The target is a beta-hydroxyacyl-ACP dehydratase from Lentisphaerota, or possibly one domain of it. Enzymes of this family remove water from the growing chain during fatty acid synthesis.

Its sequence is: MAGSLVLDSDFPGFRGHFPGNPILPGACLIEAAVQLISCGTGKALLLAEVERVKFFSPVKPGEEVKLDFNIEYLPDAISAKGTMMSGDRKICTMKLKMTAGCCAG

The site lies along the edge of a beta sheet, where the target's L46 to F55 mix greasy side chains with the charged E49, E51, R52 and K54. Next to this edge is a helix carrying G26, A27, I30 and E31, along with loops that contribute H17, F18, N21, I23 and P25.

The starting design is an 80-residue minibinder: NYEEYISRKVDNILLILEIISRRKGKARLTIFYSKYDVEDIVRELLRKARERGLNLRVEVEPNPEDPDNPDERRVRIEQN

Folding the sequences together gives this model.
């Protein structure tokens, strides 16, 4: 499963991260992965656990970030493992556990 | 500056914990940092968590998946 992301300097996630040196928060990269996987599987997914995450380098406005994830279907969850790249530069790696968002009890 | 760098890491952790806890009010996060800044990150994380009334358990250990990388630390964070 693959996708790409480009965020302009107007994206709210850059606000306050830092005057003169805007850097995308790592939490935004995780949310982007959840949205990619939700779209690709056709499921409304919520993040249940970050089983591992590493951040190697920051993302600045205008950089294209390519997402590449492998999906594993579990009985009660979806596990996704993947990498995000900007050109040849590794941005992050992560393994996420996600569940369906419709859980009214 | 270094203080902003640490604050950014801690704010990122808190945001990730908030995203996970939406589901059940509990959160588990495993994240990796270098040994050179991990103590400052954990100290500031626990300071901010105390200010917010969050109950966090934090464990730091060498990365068991890559024991030949002596600089990498596995940080496991649990929120009740």
């Amino acid at each position: 499963m693959a996708g790409s992301l480009v965020l302009d300097s107007d994206f709210p996630g850059f606000r306050g991260h830092f005057p003169g040196n805007p850097i995308l928060p790592g939490a935004c990269l995780i949310e982007a992965a959840v949205q990619l996987i939700s779209c690709g599987t056709g499921k409304a997914l919520l993040l249940a656990e970050v089983e591992r995450v590493k951040f190697f380098s920051p993302v600045k406005p205008g950089e294209e970030v390519k997402l590449d994830f492998n999906i594993e279907y579990l009985p009660d969850a979806i596990s996704a493992k993947g990498t995000m790249m900007s050109g040849d530069r590794k941005i992050c790696t992560m393994k996420l556990k996600m569940t369906a968002g419709c859980c009214a009890g | 500056n270094y203080e902003e760098y640490i604050s950014r890491k801690v704010d990122n952790i808190l945001l990730i914990l908030e995203i996970i806890s939406r589901r059940k009010g509990k959160a588990r996060l495993t994240i990796f940092y270098s040994k050179y800044d991990v103590e400052d990150i954990v100290r500031e994380l626990l300071r901010k968590a105390r200010e917010r009334g969050l109950n966090l358990r934090v464990e730091v250990e060498p990365n068991p998946e890559d024991p030949d990388n002596p600089d990498e630390r596995r940080v496991r964070i649990e929120q009740n």

The binder lays its first helix across the target's helix and loops, and pairs its first strand with the sheet edge. Every structure and every effect on binding described here is a computer prediction, with nothing measured. Each step makes one swap in the binder and compares it with the running best, which at first is the starting design.

Step 1 is F32N, and predicted binding is much weaker. The binder's F32, on the first strand, rests its ring against the target's R52 and K54 while its backbone hydrogen-bonds to V53. The variant has no reliable placement on the target, so its contacts are unknown. A likely explanation is that small, polar asparagine cannot cover the long carbon stems of arginine and lysine as a ring does.

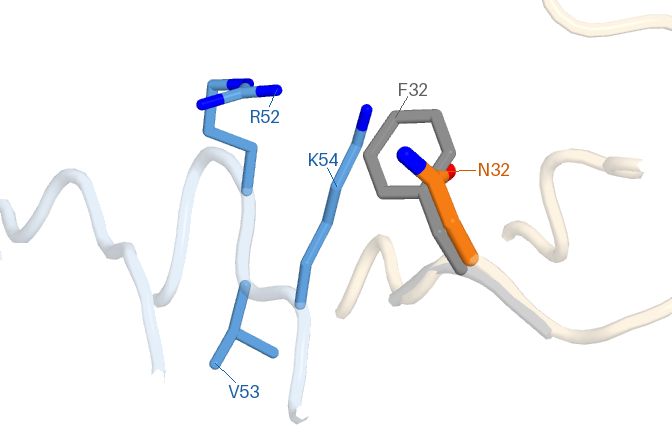
F32N laid onto the earlier design's pose near target R52, V53 and K54, with the old side chain gray, the new one orange and target residues blue. In every panel, a dashed line is a polar contact in that particular model; only those that persist from model to model count as bonds in the text.

Step 2, T30E, leaves predicted binding essentially unchanged. The binder's T30 pairs with the target's V50 and V53 through backbone hydrogen bonds, and glutamate keeps them. Elsewhere, the binder's I19 reaches target A27 and its D66 forms a salt bridge with target K54, while its R23 loses a hydrogen bond to target T99. With no net benefit, threonine stays.

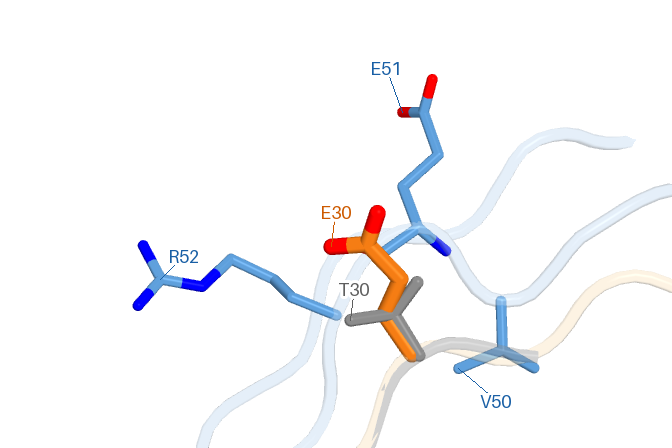
T30E beside the target's V50, E51 and R52.

Step 3 tries N12K, and the modelled interface deteriorates sharply. From the first helix, the binder's N12 sits against the target's G26 and hydrogen-bonds to the backbone of G26 and A27. Asparagine's short amide suits such a close approach. Lysine is probably too long to reproduce it, and the variant finds no convincing fit.

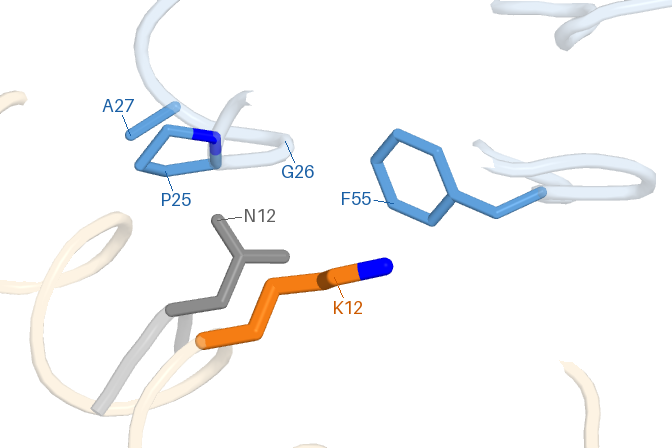
N12K with the target's P25, G26, A27 and F55.

In step 4, R22Q greatly reduces predicted binding. The binder's R22, at the end of the first helix, forms a salt bridge with the target's E31. Glutamine can still make hydrogen bonds, but it is shorter and uncharged. The variant's position is uncertain, which suggests that this charge pair helps hold the helix in place.

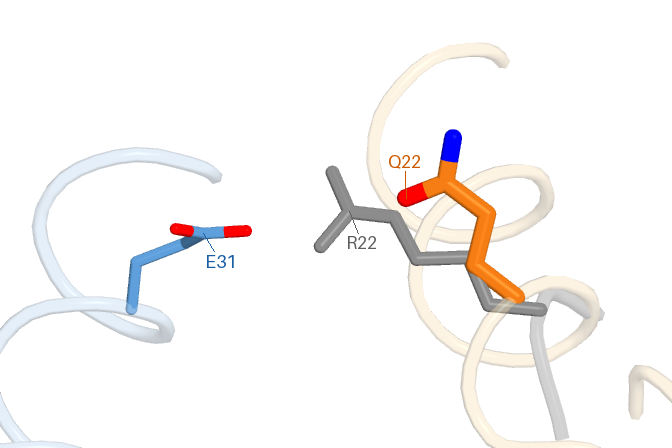
R22Q laid onto the earlier design's pose, next to the target's E31.

Step 5, E72D, is predicted to be very harmful. On the binder's third strand, E72 both lies against the target's K54 and forms a salt bridge with it. Aspartate keeps the negative charge but is one carbon shorter. No dependable complex emerges, so the lysine may need an acid with enough reach.

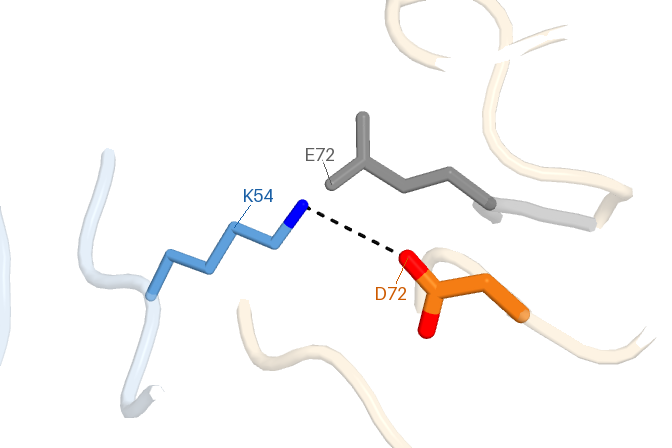
E72D and the target's K54.

With I31L in step 6, predicted affinity decreases steeply. The binder's I31 nestles against the target's V53 and F55 from the paired strand. Leucine is just as large and similarly greasy, but it branches farther from the backbone and is less inclined to form strands. Either difference could matter, and the modelled complex is too uncertain to say which.

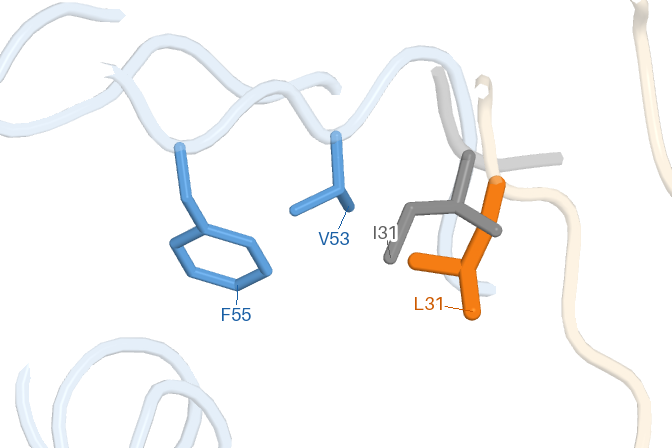
I31L alongside the target's V53 and F55.

Step 7 makes the swap I20Y, and predicted binding is far weaker. The binder's I20, late in the first helix, touches a nonpolar patch formed by the target's L47, A48 and V50. Tyrosine brings a larger ring tipped with a hydroxyl, and the variant cannot be placed with confidence. One possibility is that the polar tip finds no partner in these greasy surroundings.

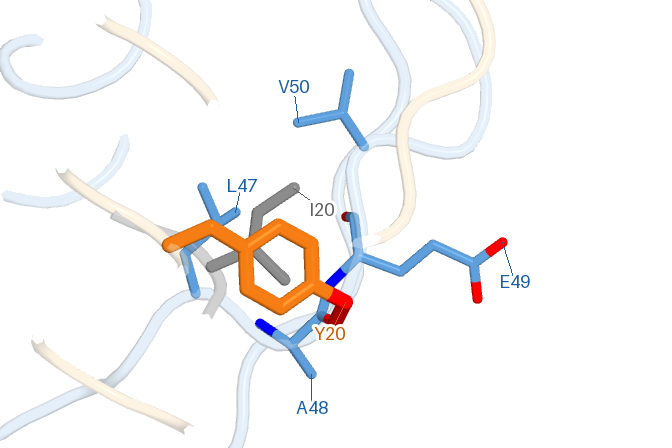
I20Y by the target's L47, A48, E49 and V50.

Step 8 is I19V, which makes the modelled interface deteriorate badly. One position earlier on the same helix, the binder's I19 leans on the target's E31 and L47. Valine is isoleucine minus a methyl group, so it may fall short of those neighbors. That is a small change for so large an effect, and there is no trustworthy structure of the variant to confirm the explanation.

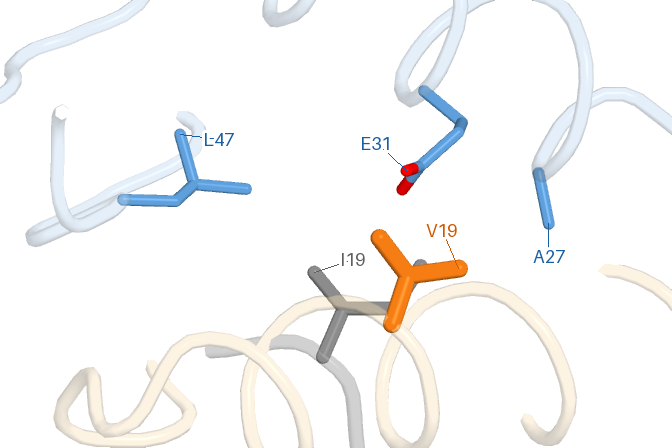
I19V among the target's A27, E31 and L47.

In step 9, E65Q is predicted to be strongly harmful. The binder's E65 reaches from a loop to form a salt bridge with the target's R52. Glutamine has nearly the same shape without the charge, and the variant settles into no clear binding position. The comparison points to negative charge as the useful feature here.

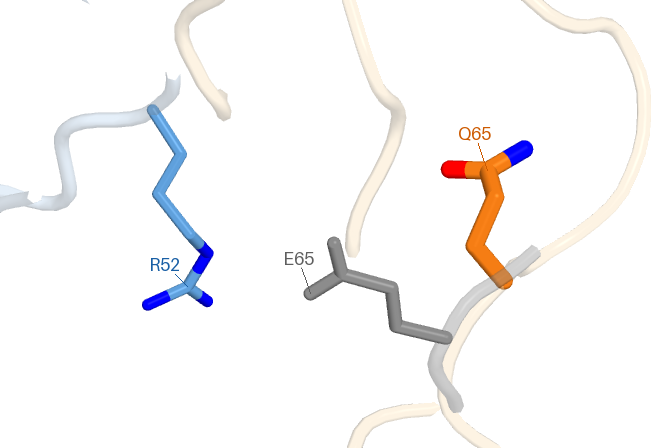
E65Q laid onto the earlier design's pose, near the target's R52.

Step 10 tests L29K, and predicted binding drops a long way. The binder's L29 lies on the paired strand, in hydrophobic contact with the target's V50. Lysine would bring a charge to that contact, and shielding a charge from water is costly without an opposite one close by. This may be why the variant has no credible fit.

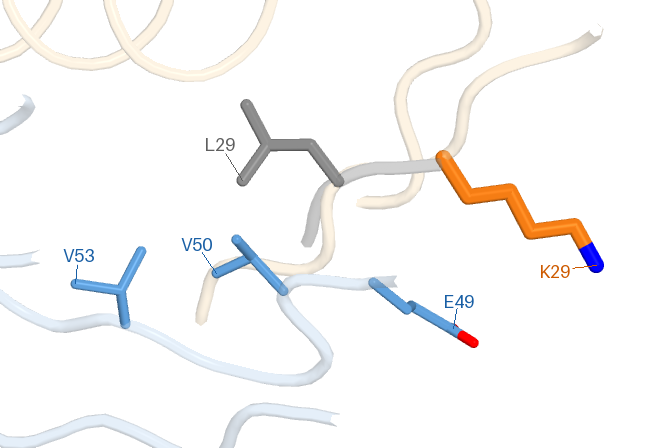
L29K with the target's E49, V50 and V53.

After E4S in step 11, predicted affinity decreases markedly. Near the start of the first helix, the binder's E4 lies against the ring of the target's F18. Serine offers much less surface and is less favorable in a helix. The variant's placement is unreliable, though the old contact alone hardly explains so large a loss.

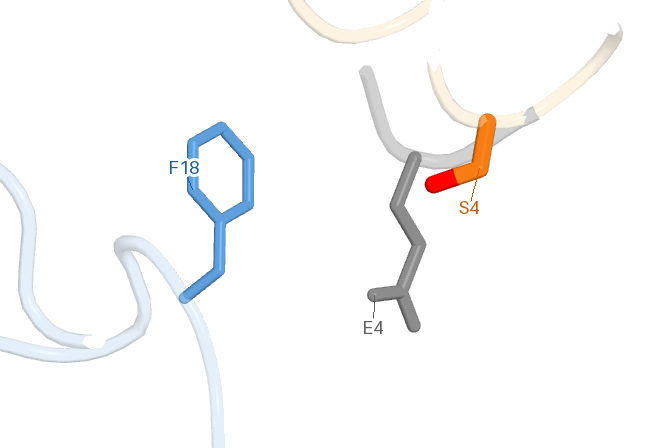
E4S next to the target's F18.

Step 12, I16A, leaves predicted binding severely reduced. The binder's I16 sits against A27 and I30 on the target's helix. Alanine suits a helix well, but its lone methyl group would probably leave a gap where the two helices meet. The prediction yields no secure arrangement for this variant.

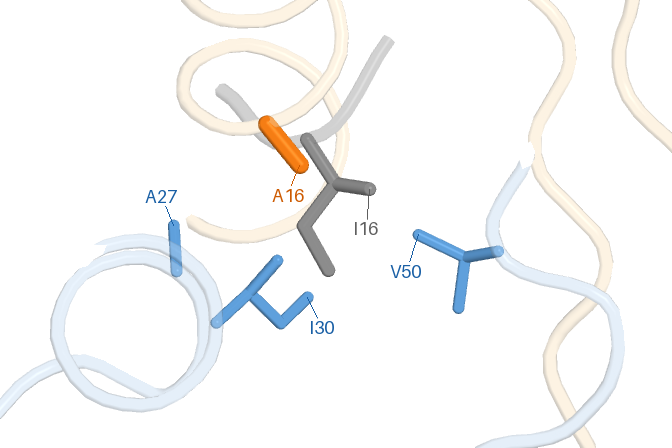
I16A facing the target's A27, I30 and V50.

Step 13 is L29W, and the modelled interface deteriorates drastically. Tryptophan is largely nonpolar, but it is much bulkier than the binder leucine that touches the target's V50, and again the complex is uncertain. Taken with L29K, this suggests a space that needs both a greasy side chain and a modest size.

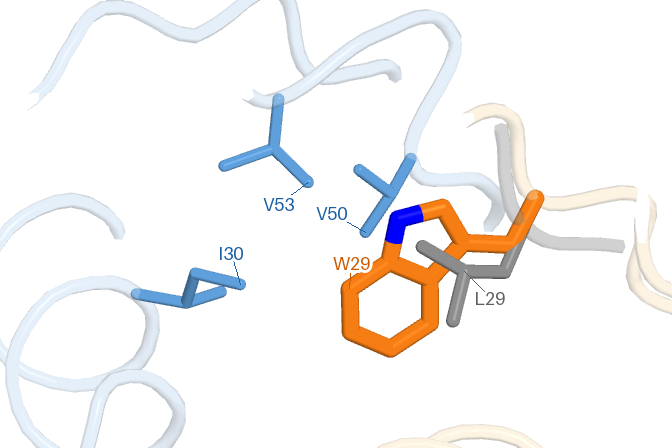
L29W laid onto the earlier design's pose, with the target's I30, V50 and V53.

In step 14, T30L makes predicted binding much weaker. Leucine could in principle keep the backbone hydrogen bonds from the binder's T30 to the target's V50 and V53, yet no convincing complex forms, and those contacts do not explain why. Since glutamate is tolerated, the position may prefer a polar side chain beside the target's charged E51 and R52.

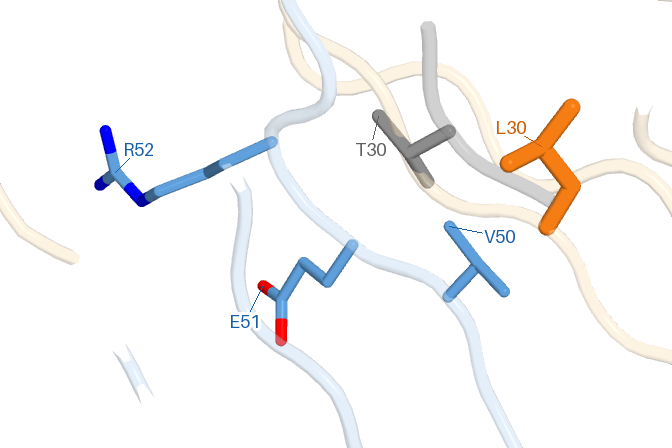
T30L beside the target's V50, E51 and R52.

Step 15 tries I31F, which is predicted to be highly harmful. An aromatic ring might seem a natural partner for the target's V53 and F55, but the variant cannot be positioned reliably. With leucine also faring poorly, the binder's position 31 appears to depend on isoleucine's particular shape, perhaps its branch close to the backbone.

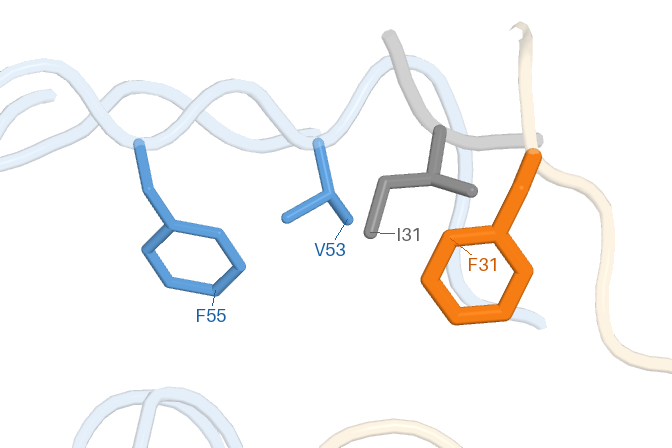
I31F alongside the target's V53 and F55.

With I20F in step 16, the modelled interface improves. The binder's new phenylalanine keeps isoleucine's contacts with the target's L47, A48 and V50 and extends to E49. The rest of the helix adjusts too: binder R8 gains a hydrogen bond to the backbone of target N21, binder I19 reaches target I30, and binder L15 trades target A27 for P25. Just beyond the helix, R23 loses its hydrogen bond to target T99.

The ring seems to fill this patch more fully. Tyrosine differs only by its hydroxyl, so the trouble with I20Y probably lies in that group's polarity or added length. I20F is carried forward in the new running best.

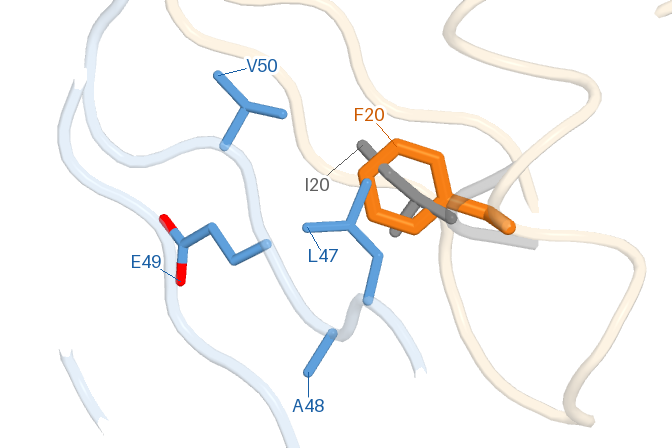
I20F by the target's L47, A48, E49 and V50.

Step 17 is N63G, and predicted affinity decreases sharply from the running best. The binder's N63, in a loop, only grazes the target's K54, so lost contact is a poor explanation for the variant's uncertain placement. Glycine may instead loosen the loop, which also carries E65 toward the target's R52. Asparagine is kept.

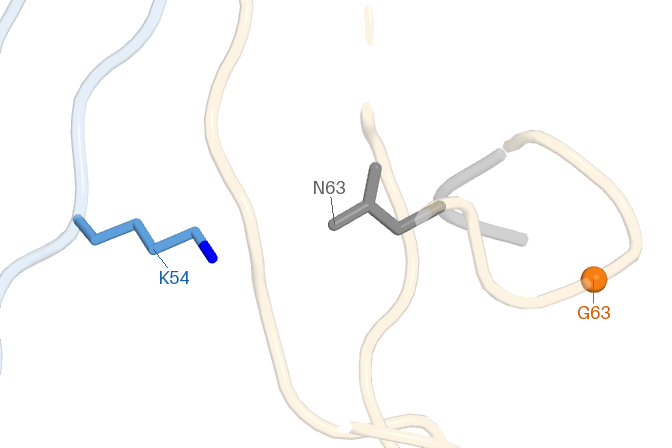
N63G laid onto the earlier design's pose, near the target's K54.

Step 18 is N63D, and predicted binding is stronger. Where the binder's asparagine just brushed the target's K54, aspartate forms salt bridges with both R52 and K54. The two side chains are almost the same shape, so aspartate plausibly preserves the loop in a way glycine cannot, while adding a charge that complements this basic patch. N63D joins I20F in the running best.

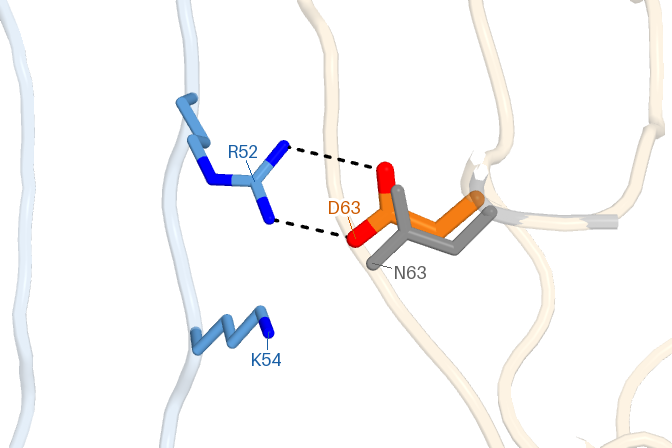
N63D with the target's R52 and K54.

The best design overall therefore carries I20F and N63D. Its modelled interface is confident, and its predicted binding is far stronger than that of the starting design.

Its sequence is: NYEEYISRKVDNILLILEIFSRRKGKARLTIFYSKYDVEDIVRELLRKARERGLNLRVEVEPDPEDPDNPDERRVRIEQN

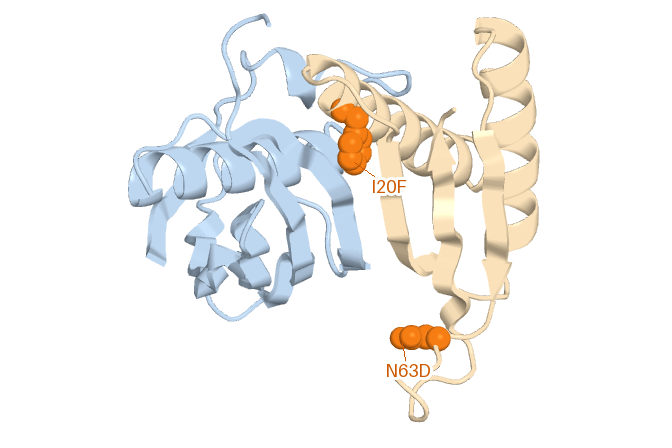
The whole final complex, with the target pale blue, the binder pale orange and the side chains that differ from the start as orange spheres.

For this target, the predictions favor a binder with a closely fitted hydrophobic center. On the binder's helix, that means isoleucine at 16 and 19 against the target's A27, I30 and L47, and phenylalanine at 20 over L47 to V50. On the binder's strand, it means L29 against target V50, I31 against V53 and F55, and F32 across the stems of R52 and K54. Position 30 pairs through its backbone and accepts threonine or glutamate, but not leucine.

Around that center, the predictions favor matched polar partners: the binder's N12 for the backbone of target G26 and A27, its R22 for target E31, and its acidic D63, E65 and E72 for target R52 and K54. They also favor keeping the binder's E4 against target F18. The changes to avoid are trimming side chains that already reach the target, removing paired charges, adding polar groups to greasy contacts, putting glycine at 63, and altering the size or branching of the binder's L29 and I31.